# A nanobody against the S1 domain of polyribonucleotide nucleotidyltransferase

The surface this nanobody covers combines the target's N terminus with several strands and a short connecting loop, mixing hydrophobic and polar side chains. The target is the S1 motif domain of polyribonucleotide nucleotidyltransferase from Magnetococcus marinus.

Target sequence: GQVYEGKVVRITDFGAFVNILPNKDGLVHISQLANRRVQNVTDVVKEGDVVTVKVLDVDRQGRVKLTMK

Starting nanobody: EVQLVESGGGLVQPGGSLRLSCAASGGTDRFGIMGWFRQAPGKEREFVAAITTYWRLTAYADSVKGRFTISADNSKNTAYLQMNSLKPEDTAVYYCAKMRTPYSYDWGQGTLVTVSS

Predicted starting complex, target first:
Amino acid sequence: GQVYEGKVVRITDFGAFVNILPNKDGLVHISQLANRRVQNVTDVVKEGDVVTVKVLDVDRQGRVKLTMK
Amino acid sequence: EVQLVESGGGLVQPGGSLRLSCAASGGTDRFGIMGWFRQAPGKEREFVAAITTYWRLTAYADSVKGRFTISADNSKNTAYLQMNSLKPEDTAVYYCAKMRTPYSYDWGQGTLVTVSS
Repeated sequence: GQVYEGKVVRITDFGAFVNILPNKDGLVHISQLANRRVQNVTDVVKEGDVVTVKVLDVDRQGRVKLTMK
Repeated sequence: EVQLVESGGGLVQPGGSLRLSCAASGGTDRFGIMGWFRQAPGKEREFVAAITTYWRLTAYADSVKGRFTISADNSKNTAYLQMNSLKPEDTAVYYCAKMRTPYSYDWGQGTLVTVSS
């Protein structure tokens, strides 16, 4: 799949929201942050980071699921 | 380096339609994210629309939702902006952009769209 660069705009317990297009964010779930067990989202990313992501899925409501793996 | 060539601008009456094209060349064959911005006289350049070419994820400025449609033809490395129901406030120079992020762009030279009776 195609890769995109995005900017981390919000951190939560369960993952990070990443802006991939103007006015459109996707979620990198904590399980998708690295190829290892990640205890805290902030161990891997912080707000403002530019990260490389791939799209896993887009649901019927248009919510974008992302991975950093 | 990526080169972007816009076409399709012109003069149109309110309520009319135009289709803008942006042909990309000179980069890798993967075009990633293409978009359109516009700049009216005396105003800052503003976002209009963007598309990811494989997943066909799109984003639009609120002012153009329902009237403008962005699309892409991967075989021609070309993005299109179909502009319907045009209004005088849509008058601007329209710039094609190749994006990696919402904040990092290569730009075309622009094509003028004038909406006037």

All structures and binding outcomes here come from computation, and none has been measured. Numbering runs sequentially along each chain instead of following an antibody scheme. Replacements are always in the binder, and each candidate is built from and compared with the current lead, initially the starting nanobody.

## Across the three CDR loops

Problem: What comes of R to P at position 30 with A to L at position 50?

Solution: The candidate underperforms in silico. Proline stiffens CDR1 and leucine enlarges a CDR2 side chain, but neither this design nor the start docks convincingly, so contacts cannot explain the result.

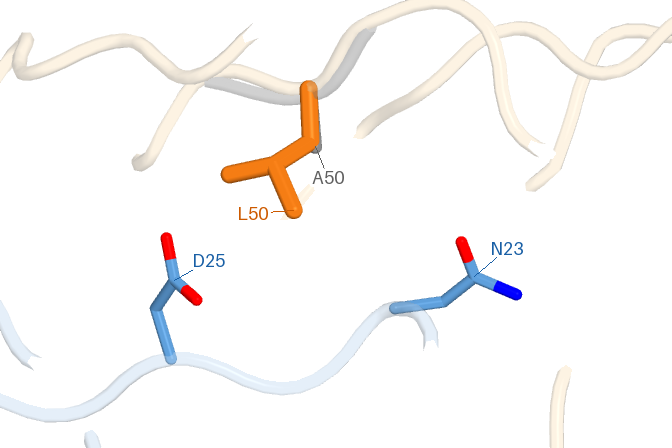
A to L at position 50 near target N23 and D25, with the old binder overlaid on the new pose; close-ups show the old side chain gray, the new orange and target residues blue. Here and below, any dashes link polar atoms that lie close in one sampled model; a bond that most other predictions lack is treated as absent in the text.

Problem: How does I to R at position 33 fare alongside Y to E at position 103?

Solution: This pair underperforms in silico. Charges replace largely hydrophobic groups in CDR1 and CDR3, and the binder's placement remains uncertain.

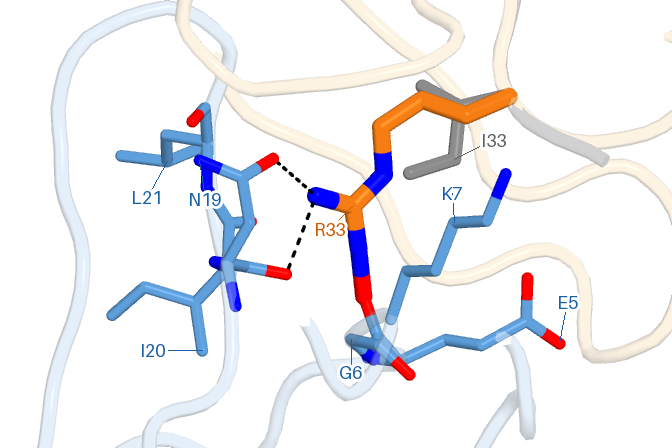
I to R at position 33 near target E5, K7, N19 and L21, with the old binder overlaid on the new pose.

Problem: What about F to I at position 31 and L to M at position 57?

Solution: In silico, the candidate underperforms. These CDR1 and CDR2 positions stay hydrophobic, with no reliable interface to inspect.

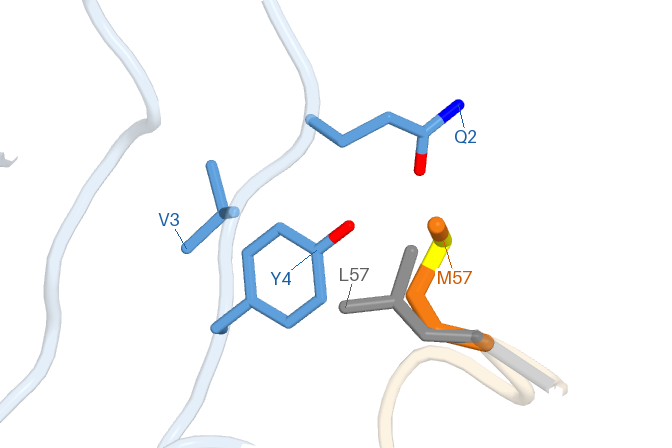
L to M at position 57 near target Q2, V3 and Y4, with the old binder overlaid on the new pose.

Problem: What follows from L to K at position 57 with T to M at position 101?

Solution: The combination underperforms in silico. CDR2 gains a charge and CDR3 loses a hydroxyl, without a settled binding arrangement emerging.

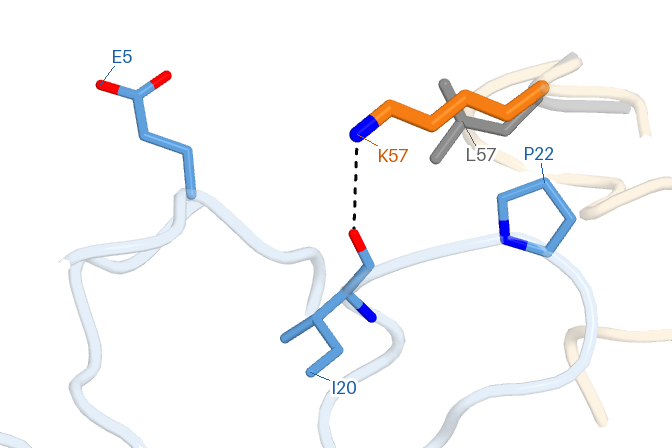
L to K at position 57 near target E5, I20 and P22, with the old binder overlaid on the new pose.

Problem: How do T to Q at position 53 and A to Y at position 59 compare?

Solution: They underperform in silico. Both enlarge CDR2 side chains, but docking is too uncertain to say why that hurts. The start remains the current lead.

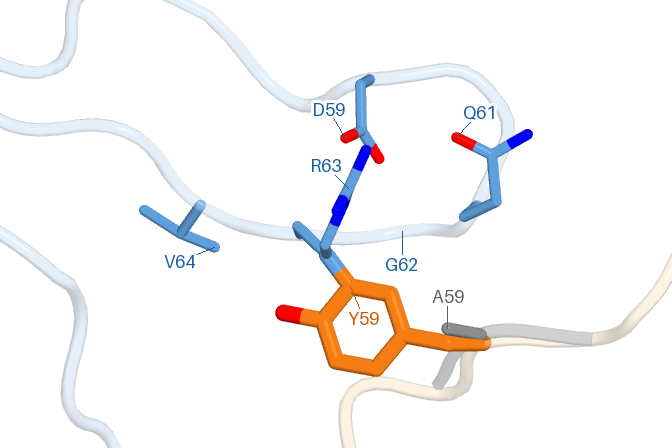
A to Y at position 59 near target D59, R63 and V64, with the old binder overlaid on the new pose.

## CDR2 and the neighbouring loops

Problem: What does L to I at position 57 do alone?

Solution: It outperforms the start in silico and becomes the current lead. A credible complex appears, with binder I57 against target K24, V58 and V64. Isoleucine has leucine's size but branches closer to the backbone, a shape that may better fit the two valines and the lysine's hydrocarbon stem.

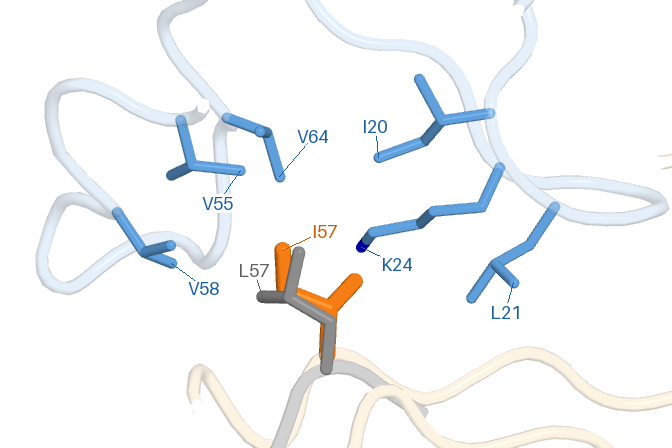
L to I at position 57 among target I20, K24, V58 and V64.

Problem: What happens with A to Q at position 50 and I to M at position 57?

Solution: The candidate underperforms in silico by a wide margin and loses its defined placement. Binder A50 grazes target L21 in the current lead, while I57 meets target K24, V58 and V64. Glutamine may crowd the first site, or flexible methionine may fit the second poorly.

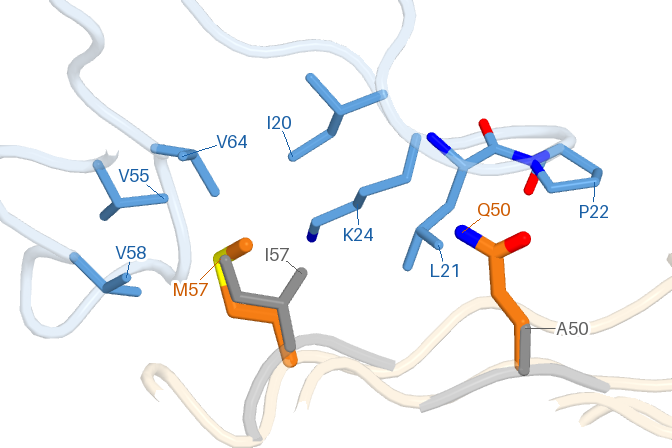
I to M at position 57 and A to Q at position 50, overlaid on the earlier pose near target L21, K24, V58 and V64.

Problem: What results from W to I at position 55 with T to I at position 58?

Solution: The candidate roughly matches the current lead in silico and is not kept. Binder W55 spans target V55 through V58, whereas isoleucine reaches only V55. Position 58 brushes target L21 and K24 either way, and binder M99 gains contact with target P22. The ring's broad coverage seems dispensable, though the other changes could offset its loss.

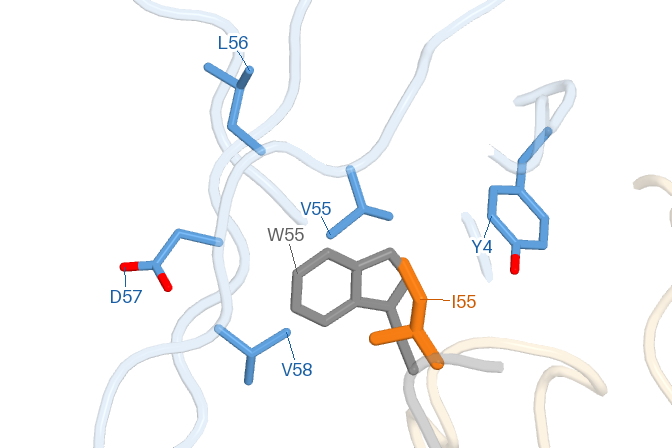
W to I at position 55 beside target V55, L56, D57 and V58.

Problem: How does the binder take A to F at position 59 and Y to L at position 105?

Solution: It heavily underperforms in silico. Binder A59 rests on target L21, and Y105 in CDR3 skims target P22, but the candidate has no dependable docking. Phenylalanine may be too large for alanine's space, although either replacement could be responsible.

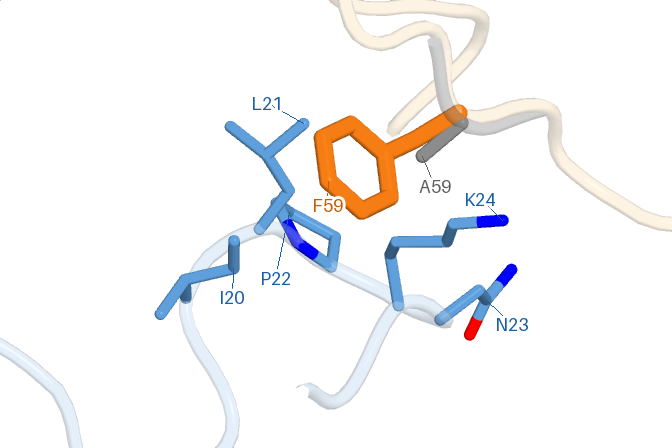
A to F at position 59, overlaid on the earlier pose near target L21, N23 and K24.

Problem: What is the effect of I to Y at position 33 and T to Y at position 58?

Solution: In silico, this candidate underperforms badly. Binder I33 sits against target Y4 and L21, with T58 at the fringe of target L21 and K24. With two tyrosines the arrangement becomes uncertain, perhaps because one or both rings crowd that leucine.

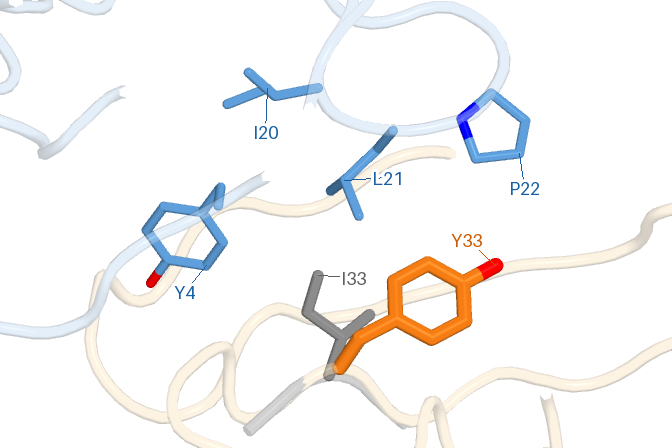
I to Y at position 33, overlaid on the earlier pose near target Y4 and L21.

Problem: What does I to A at position 57 change?

Solution: The candidate underperforms sharply in silico and no longer docks reliably. A lone methyl probably cannot fill the space against target K24, V58 and V64. Together with the leucine comparison, this suggests that both volume and shape matter. Binder I57 stays.

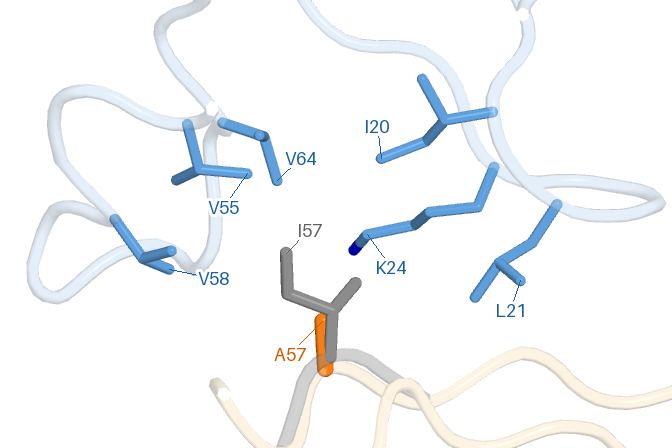
I to A at position 57, overlaid on the earlier pose near target K24, V58 and V64.

## Around target Q2, K7 and L21

Problem: How do G to R at position 32 and Y to W at position 103 fare?

Solution: Together they outperform the current lead in silico, and both carry forward. Binder G32 hardly reaches target Q2, while arginine lies against it and hydrogen-bonds to the target's V3 backbone. Binder W103 keeps tyrosine's contact with target K7 and adds G6. Longer reach and a broader ring could each contribute.

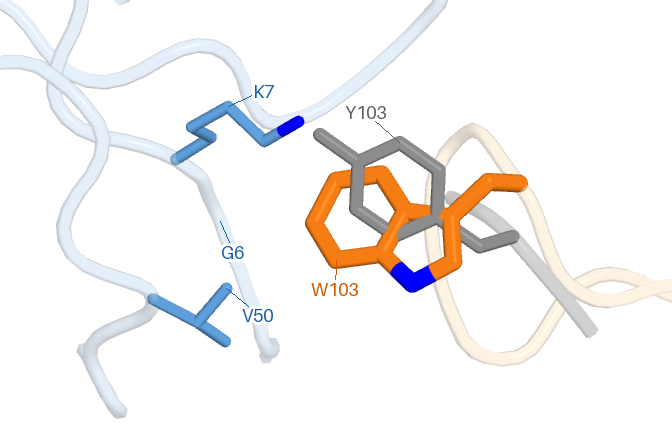
Y to W at position 103 near target G6, K7 and V50.

Problem: What follows from A to G at position 50 with P to A at position 102?

Solution: This candidate outperforms in silico and takes over as the current lead. Position 50 still only grazes target L21. In CDR3, proline's contacts with target N19, I20 and L21 shrink to L21 alone. Contacts do not explain the gain, though smaller, more flexible residues may let the loops settle.

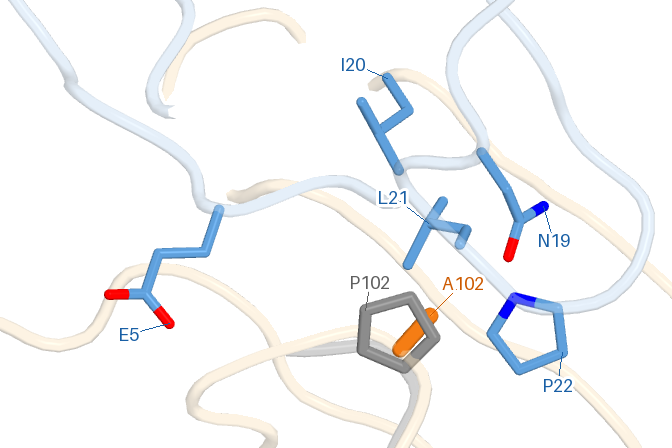
P to A at position 102 near target N19, I20 and L21.

Problem: What does R to P at position 32 do?

Solution: It underperforms greatly in silico, so arginine stays. Both residues touch target Q2, leaving the drop unexplained by contacts. Proline may distort CDR1, and it lacks arginine's hydrogen-bond donors.

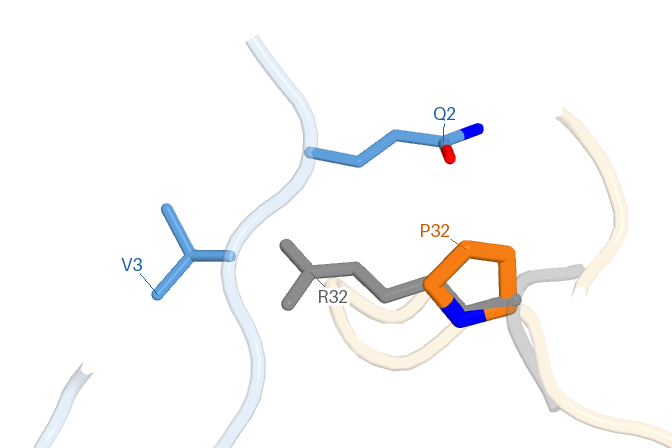
R to P at position 32 beside target Q2 and V3.

Problem: How does M to L at position 99 turn out?

Solution: The candidate falls far short, underperforming in silico with no trustworthy placement. In the current lead, binder M99 in CDR3 lies against target P22. Leucine is also hydrophobic, so methionine's slender, unbranched shape may be what suits this spot.

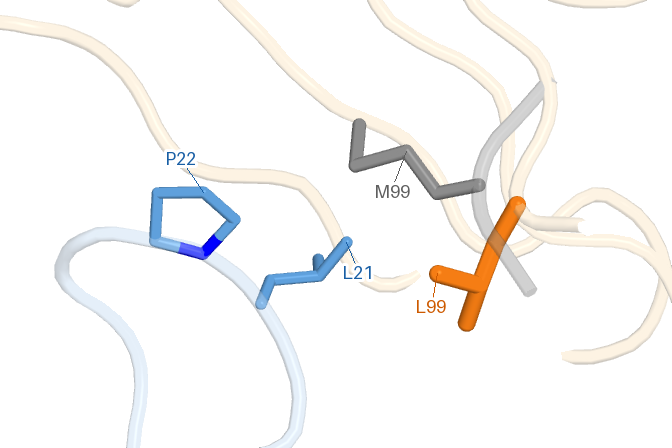
M to L at position 99, overlaid on the earlier pose near target L21 and P22.

Problem: What comes of T to I at position 52 with Y to R at position 54?

Solution: The pair outperforms the current lead in silico and is kept. In CDR2, I52 retains threonine's contacts with target Y4 and L21 and adds I20, plausibly because hydrocarbon suits this patch better than a hydroxyl. Binder R54 meets target Q2 as tyrosine does, while W55 loses target V58. Neither replacement can be credited alone.

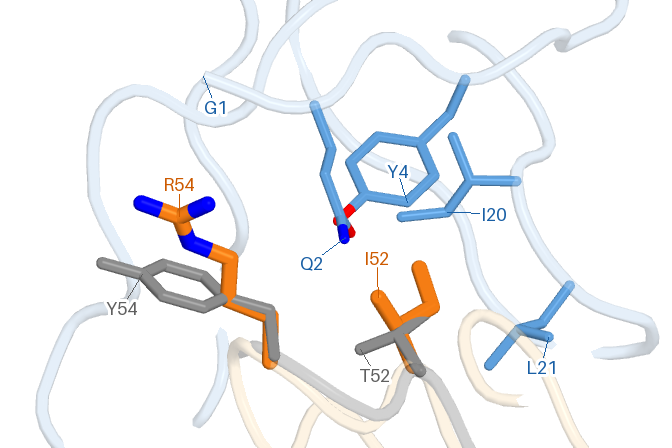
T to I at position 52 and Y to R at position 54 near target Q2, Y4, I20 and L21.

## The whole interface

This last candidate is the best overall and far outperforms the start in silico, with a confidently modelled interface. It carries R32, G50, I52, R54, I57, A102 and W103.

Final nanobody: EVQLVESGGGLVQPGGSLRLSCAASGGTDRFRIMGWFRQAPGKEREFVAGIITRWRITAYADSVKGRFTISADNSKNTAYLQMNSLKPEDTAVYYCAKMRTAWSYDWGQGTLVTVSS

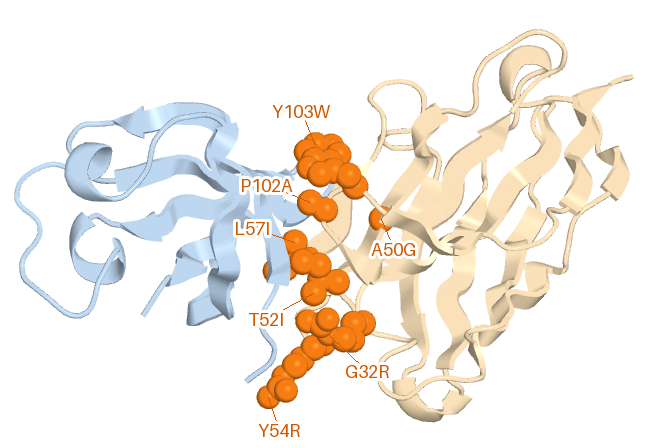
The final complex, with the target pale blue, the binder pale orange and side chains that differ from the start as orange spheres.

The predictions favor a closely fitted hydrophobic center. The clearest preference is for isoleucine at binder position 57, which finally meets target I20, K24, V55, V58 and V64. Beside it, binder I52 covers target Y4, I20 and L21, I33 meets Y4, and small A59 rests on L21 and K24. From the binder's framework, F47 touches target P22 and the Y60 backbone hydrogen-bonds to target N23.

At the edges, the predictions favor long polar side chains near target Q2, supplied by binder R32 and R54, with R32 also bonding to the target's V3 backbone. A broad ring at binder position 103 lies against target K7. Small residues at positions 50 and 102 do well together, while position 55 appears more tolerant.

The predictions argue against leucine or alanine at binder position 57, proline at 32 and leucine at 99. Bulkier residues at 33, 50 and 59, or tyrosine at 58, also look risky, though that evidence comes only from paired replacements.